# Side-chain changes in a minibinder against a bacterial SAM-dependent methyltransferase

The target is a bacterial SAM-dependent methyltransferase, or possibly one domain of it: MIPFNYLGYFFKHFGSVIYPKEVLDELCIFLEQLKGEESVLDVGAGTGVMSEFAHRCNSNLKYVAVDPAEGMLKYAPNYAQVHVGMAEALPFEDDNFEAVLMGESLHHFNDPDVAMKEVVRVLKKDGKLFIYDFDFGTFRGKAICTMEKLLGEPGHFYEVDALKKMLESHGFKVEISKHKWRYTVSASL

The starting minibinder has this sequence: SFARMMREQPQEALVVLREAMAILEAAIQDVRDDSPPDSEEAKGIIDNFRFLMSIVRDMREESLRNM

This is the structural model for those sequences.
């Protein structure tokens, strides 16, 4: 049995270096399109790192975080309303959020297409989606994918072209930016 | 799971772990090729990959004990 502490070490040590300035700048630009008090959902939020950076960009928005790991959500910032749930069955009503954020979470979904149907369901008309994740087509992305497989949590790592096609099949207009071994997505319904 | 393979098929687990080490070494070299020699950011990323390599070494030692 792979010890639980290896998985914890991986997320703790690797997660602290994950948001380069270019990604944060794009996140801020994405969030500036939203008006005050609009609602933003962080899917696969973990300890709320994406919500924390998003709040620094725009502190007037309503932040909601969802993750299946209740233990991680306990560390989420107090300005984010937390919910336990899976991306494939989001515990929210239709047409509820102006934007959805995914920070290094998409590759962990059990069924990305079902998860994306849920994202579309909970997004309002003209809703927006921001994704930040690793590019599997790079050595660094392959290294992360390999270690997650060895630690018992295999994911669905996308190359950027495959991701674009998948998002477009769900009705999004998609812009993807590459940042070495990482990518960002800014998408809208 | 891979933990099961380490217990039940340690020779096959060792093959997988050798390949994992090679991928991690390639990732470190990619960071070095893409960064100035003194980059604090690159050093941090390399240290994170070296930590992952230490995990692979621990898995290798466990697999060897199961042979």
């Amino acid at each position: 049995m792979i010890p639980f502490n290896y998985l914890g070490y991986f997320f703790k040590h690797f997660g602290s270096v994950i948001y380069p300035k270019e990604v944060l700048d794009e996140l801020c630009i994405f969030l500036e399109q939203l008006k005050g008090e609009e609602s933003v959902l962080d899917v696969g939020a973990g300890t709320g790192v994406m919500s924390e950076f998003a709040h620094r960009c725009n502190s007037n928005l309503k932040y909601v975080a969802v993750d299946p790991a209740e233990g991680m959500l306990k560390y989420a910032p107090n300005y984010a309303q937390v919910h336990v749930g899976m991306a494939e069955a989001l515990p929210f009503e239709d047409d509820n959020f102006e934007a959805v954020l995914m920070g290094e979470s998409l590759h962990h979904f059990n069924d990305p297409d079902v998860a994306m149907k849920e994202v579309v369901r909970v997004l309002k008309k003209d809703g927006k989606l921001f994704i930040y994740d690793f590019d599997f087509g790079t050595f660094r992305g392959k290294a992360i994918c390999t270690m997650e497989k060895l630690l018992g949590e295999p994911g669905h790592f996308y190359e950027v072209d495959a991701l674009k096609k998948m998002l477009e099949s769900h009705g999004f207009k998609v812009e993807i930016s590459k940042h070495k071994w990482r990518y960002t997505v800014s998408a809208s319904l | 799971s891979f933990a099961r393979m380490m217990r039940e098929q340690p020779q096959e687990a060792l093959v997988v772990l050798r390949e994992a080490m090679a991928i991690l070494e390639a990732a470190i070299q990619d960071v070095r090729d893409d960064s100035p020699p003194d980059s604090e950011e690159a050093k941090g990323i390399i240290d994170n990959f070296r930590f992952l390599m230490s995990i692979v070494r621990d898995m290798r030692e466990e697999s060897l004990r199961n042979m």

Every structure and outcome described here comes from computational prediction, not from measurement.

## Around the target's Arg140

What happens when the binder's Asp30, on helix 2, changes to Glu? The aspartate forms a salt bridge with the target's Arg140. The change is predicted to strengthen binding, and this design becomes the current lead. Glu30 keeps the bridge, lies against target residues Thr138, Phe139 and Arg140, and hydrogen-bonds to the backbone of the latter two. Its extra methylene probably brings the carboxylate within reach of that backbone.

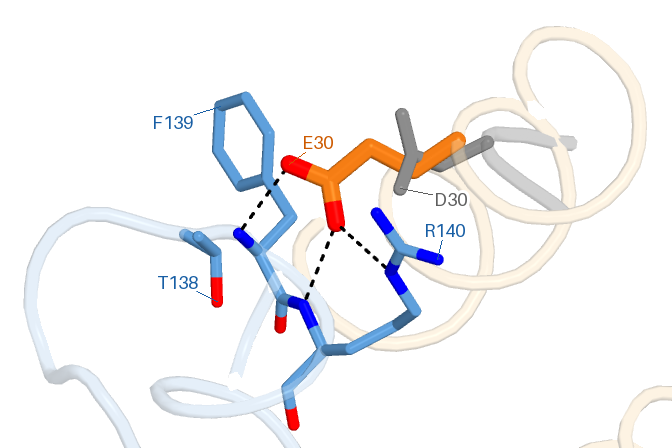
Binder Asp30 to Glu, with the old side chain in gray, the new one in orange, and target residues Thr138, Phe139 and Arg140 in blue. Only one of the repeated predictions is pictured each time, with dashes for its possible hydrogen bonds; the text counts only contacts that most of the models share.

Next door, the binder's Val31 rests against the same arginine, so how does Val31 to Leu fare? It ranks far lower and is dropped. The prediction cannot place this binder with confidence, which leaves no contacts to interpret. One possibility is that the longer leucine does not fit the space that valine occupies.

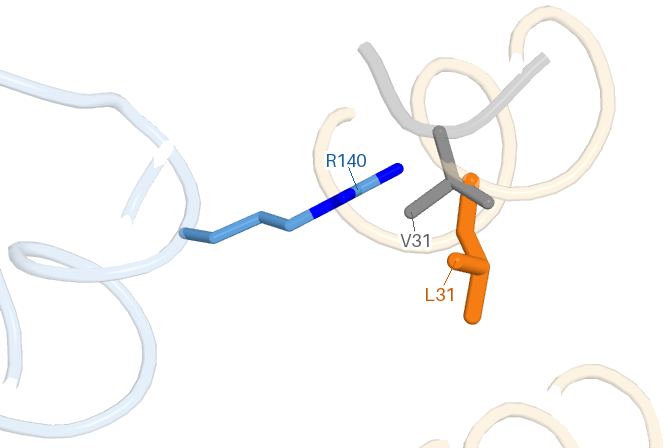
Binder Val31 to Leu, beside the target's Arg140.

What about Ile45 to Glu on the binder's helix 3, where the isoleucine only grazes the target's Val17? The modelled interaction gets much stronger, and Glu45 joins Glu30 in the current lead. The new carboxylate makes a salt bridge with the target's Arg140. The likely gain is that an underused hydrophobic side chain becomes a charge partner, so that acids on both helices now hold the arginine.

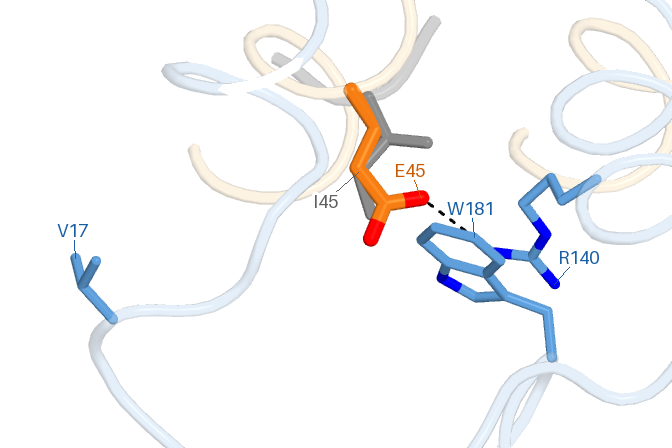
Binder Ile45 to Glu, with target residues Val17, Arg140 and Trp181.

## Along the target's Tyr6, Phe139 and Met147

The binder's Asp58 hydrogen-bonds to the target's Tyr6, so what follows from Asp58 to Met? Predicted binding is about the same, and the current lead keeps Asp58. Methionine leans on the tyrosine in place of the hydrogen bond, which suggests that the two kinds of contact are worth about the same here.

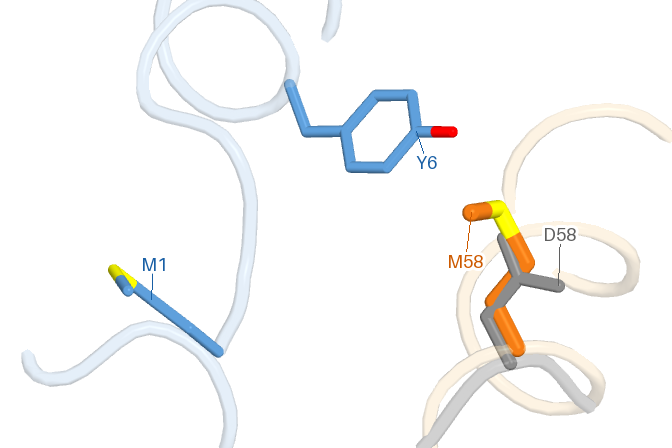
Binder Asp58 to Met, with target residues Met1 and Tyr6.

Does a hydroxyl matter where the binder's Ala27 sits against the target's Phe139 and Arg140? Ala27 to Ser is computed to be neutral and is not kept. Serine preserves both contacts and hydrogen-bonds to the backbone of both residues. Those bonds may only repay the cost of taking the hydroxyl out of water.

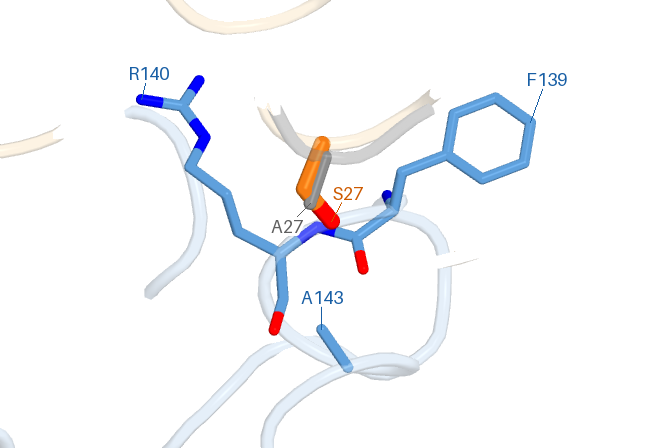
Binder Ala27 to Ser, with target residues Phe139, Arg140 and Ala143.

What does moving a branch do, as in the binder's Ile55 to Leu? The isoleucine touches the target's Tyr6 and Met147. This trial ranks about level with the current lead, which stays as it is. Leucine reaches the same partners, so the exact shape of the hydrocarbon seems unimportant.

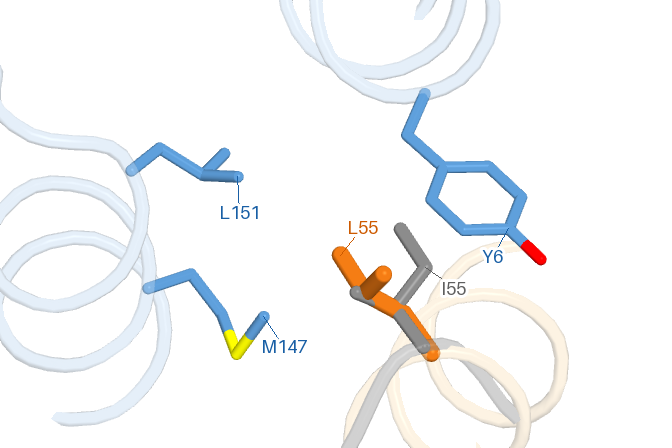
Binder Ile55 to Leu, with target residues Tyr6, Met147 and Leu151.

The binder's Leu24 makes only light contact with the target's Ala143 and Met147, so what comes of Leu24 to Tyr? The modelled interaction is essentially unchanged, and leucine stays. Tyrosine settles against both residues and hydrogen-bonds to the backbone of Ala143, while the binder's Val56 loses contact with Met147. The gain and the loss may cancel.

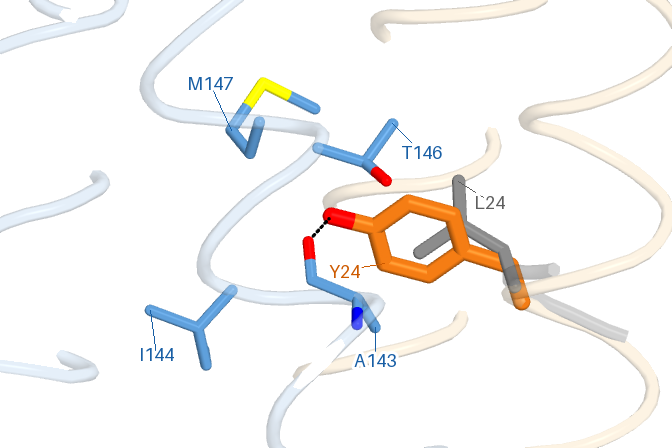
Binder Leu24 to Tyr, with target residues Ala143, Ile144, Thr146 and Met147.

And if a large ring replaces the binder's Ile55, against the target's Tyr6 and Met147? Ile55 to Trp makes no appreciable difference to predicted binding and is set aside. Tryptophan keeps both contacts and also reaches the target's Leu151. Together with the leucine trial, this suggests a roomy site that accepts various hydrophobic shapes without rewarding size.

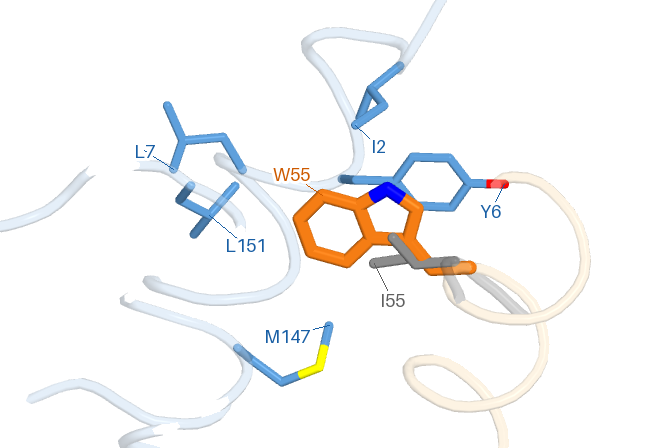
Binder Ile55 to Trp, with target residues Ile2, Tyr6, Leu7, Met147 and Leu151.

What if the binder's Leu24, with its light touch on the target's Ala143 and Met147, is shortened to Ala? The change is predicted to destabilize the complex greatly, so the current lead retains Leu24. Alanine just brushes Met147, and the binder shifts position. Some new contacts form, but its Leu17, Ile23 and Ala27 part from the target's Leu150, Lys142 and Phe139, respectively. Since tyrosine is tolerated, bulk here probably keeps the binder seated, even when direct contact is slight.

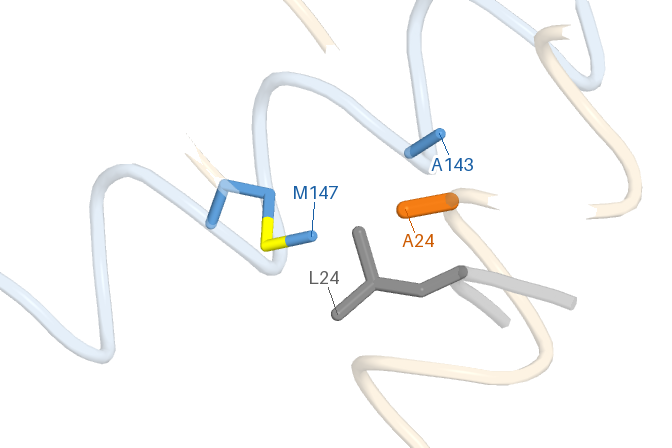
Binder Leu24 to Ala, with target residues Ala143 and Met147.

## From the target's Phe10 and Phe14 across to Arg140

The binder's Asn48 hydrogen-bonds to the target's Tyr9 and lies against its His13 and Phe14, so how does Asn48 to Met compare? It is computed to be favorable, and Met48 enters the current lead alongside Glu30 and Glu45. Methionine nestles among the target's Phe10, Phe14 and Val17, a nonpolar patch that plausibly suits it better than an amide. Farther away, the binder's Asp34 and Ser35 gain hydrogen bonds to the target's Lys180, which may also contribute.

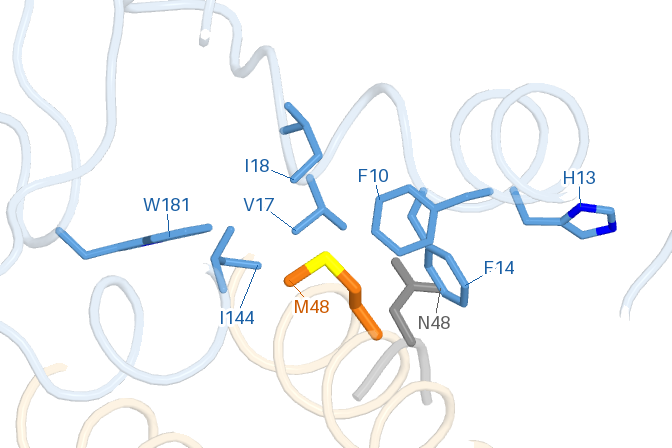
Binder Asn48 to Met, with target residues Phe10, His13, Phe14, Val17, Ile18, Ile144 and Trp181.

How does the binder's Val31, resting on the target's Arg140, respond to a change to Thr? The ranking hardly moves, and valine remains. Threonine has only a glancing contact with the arginine. It shares valine's size and branching near the backbone, whereas leucine does not, so compact shape may matter more here than polarity.

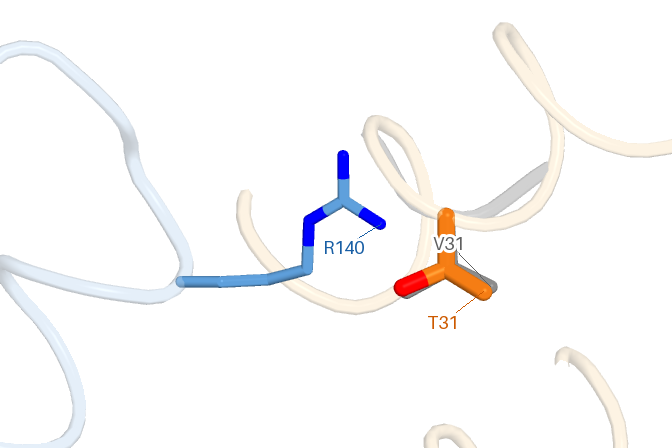
Binder Val31 to Thr, beside the target's Arg140.

The binder's Glu41 forms a salt bridge with the target's Arg182 but also sits near the like charge of the target's Glu22, so which way does Glu41 to Met tip the balance? Predicted binding stays about level, and the change is not adopted. Methionine contacts the target's Val17 instead. Removing an attraction and a repulsion together probably leaves little net effect.

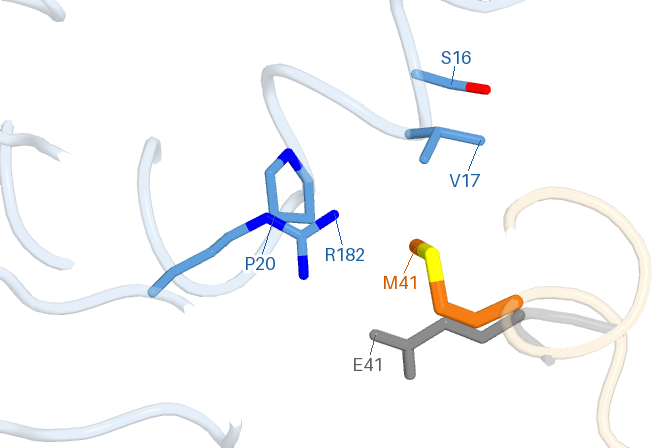
Binder Glu41 to Met, with target residues Ser16, Val17, Pro20 and Arg182.

What does another acid near the target's Arg140 do? This trial changes the binder's Phe49 to Asp, replacing a ring that lies against that arginine and the target's Ala143. The modelled interaction gets weaker, and Phe49 stays. Asp49 does form a salt bridge with Arg140, but the binder's Glu30 loses its own. The acids appear to compete for one partner, and the ring's packing is given up as well.

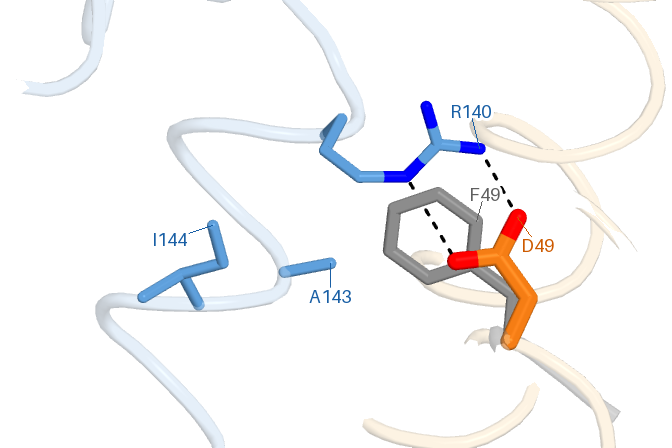
Binder Phe49 to Asp, with target residues Arg140, Ala143 and Ile144.

The binder's Leu52 presses on the target's Met147, so what is the effect of Leu52 to Arg? It is computed to be strongly unfavorable and is discarded. Arginine lies among the target's Phe10, Ile144 and Met147 without forming a salt bridge. On helix 2, the binder's Ile23 loses the target's Lys142, and Ala27 loses the target's Phe139 and Arg140. A charge in such nonpolar surroundings is likely to be costly, and it seems to disturb the fit of the neighboring helix.

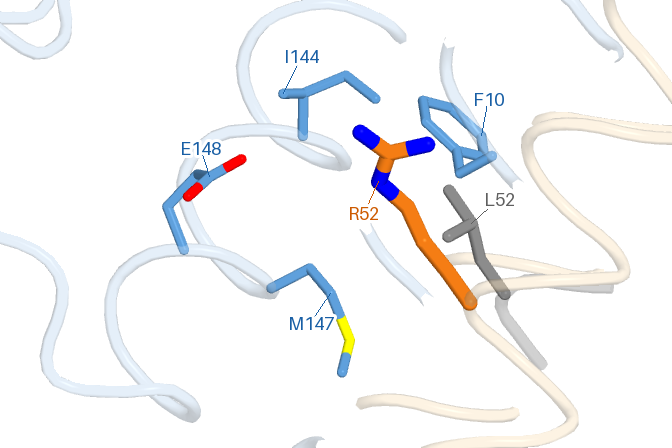
Binder Leu52 to Arg, with target residues Phe10, Ile144, Met147 and Glu148.

## Beside the target's Phe139 and Val17

Where the binder's Ala26 meets the target's Phe139, what does a larger hydrophobic residue do? Ala26 to Leu ranks about the same as the current lead and is not carried forward. Leucine touches the same ring and finds no further partner, which may be why the added surface earns nothing.

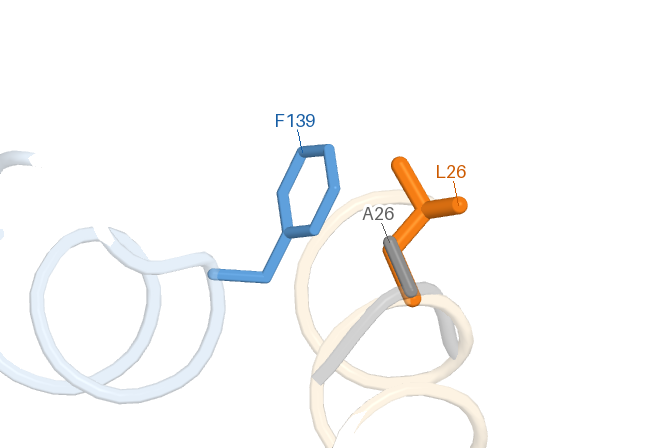
Binder Ala26 to Leu, beside the target's Phe139.

Does a positive charge against that ring behave differently, as in the binder's Ala26 to Arg? The change is predicted neither to stabilize nor to destabilize the complex appreciably, so alanine stays. Arginine also rests on the target's Phe139, and its charged tip can presumably remain in water.

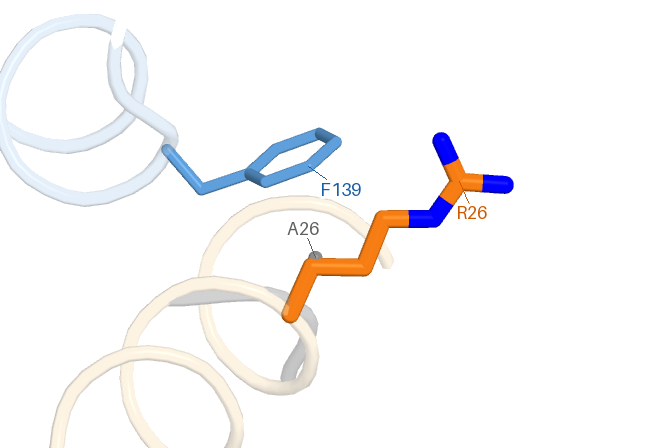
Binder Ala26 to Arg, beside the target's Phe139.

What of a neutral amide at the same contact, the binder's Ala26 to Gln? Again the modelled interaction holds steady, and the current lead is unchanged. Glutamine meets the target's Phe139 as the others do. When small, hydrophobic, charged and polar residues all fare alike, the position probably lies on the exposed rim of the interface.

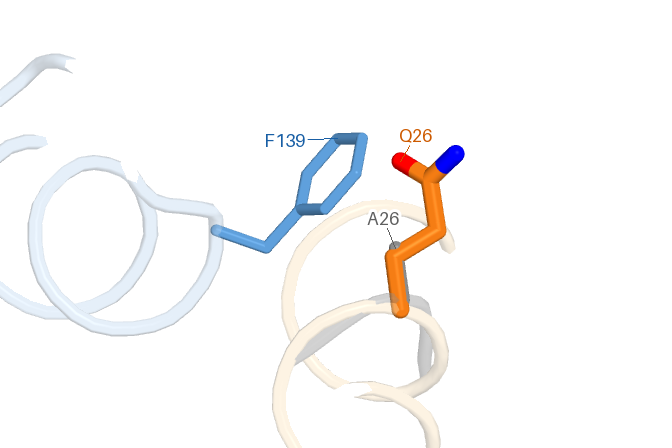
Binder Ala26 to Gln, beside the target's Phe139.

The binder's Gly44 only skims the target's Phe14 and Val17, so what happens when it acquires a side chain in Gly44 to Lys? The change is computed to be neutral and is not kept. Lysine makes faint contact with those residues and the target's Ser16, while the binder's Phe51 picks up the target's Tyr6. The long side chain probably points mostly into solvent.

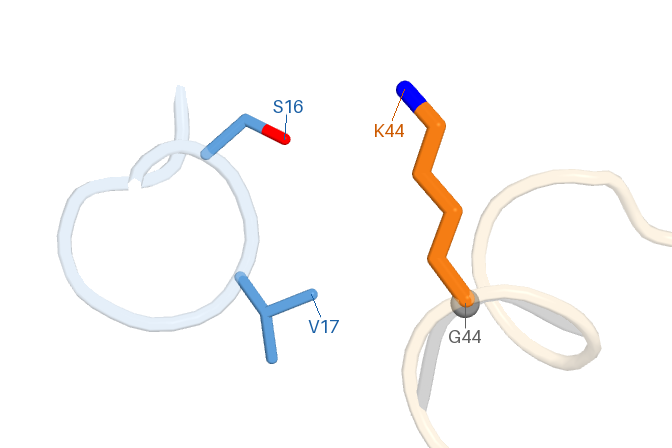
Binder Gly44 to Lys, with target residues Ser16 and Val17.

## The interface as a whole

The best design overall carries Asp30 to Glu, Ile45 to Glu and Asn48 to Met. It ranks far higher than the starting design, and its interface is predicted with confidence.

Its sequence is: SFARMMREQPQEALVVLREAMAILEAAIQEVRDDSPPDSEEAKGEIDMFRFLMSIVRDMREESLRNM

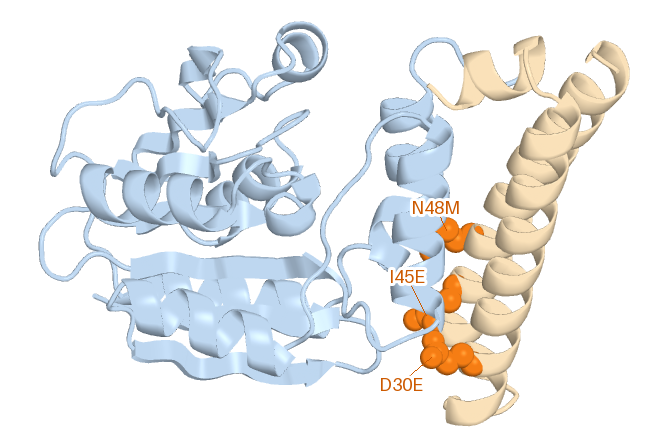
The whole final complex, with the target in pale blue, the binder in pale orange, and the side chains that differ from the start as orange spheres.

What, then, does this target want from a binder? The predictions favor well-placed acids around the target's Arg140. Glutamate at binder position 30 reaches both the arginine and the adjoining backbone. Glutamate at position 45 pairs with it from the other helix, and in the final design also engages the target's Trp181 and Arg182. The binder's Asp34 extends this network by bridging the target's Arg140 and Lys180.

Beside that charged cluster, the predictions favor hydrophobic side chains on the binder: methionine at 48 against the target's Phe10, Phe14 and Val17, phenylalanine at 49 against its Arg140 and Ala143, and leucine at 52 against its Met147. They also favor bulk at binder position 24, whether leucine or tyrosine, and a compact valine or threonine at 31. Binder positions 26, 27, 41, 44, 55 and 58 accept the changes tried with little predicted effect, even where contacts are added.

The changes to avoid in the binder, according to these predictions, are shrinking position 24 to alanine, lengthening 31 to leucine, trading the ring at 49 for another acid, and putting arginine into the nonpolar site at 52.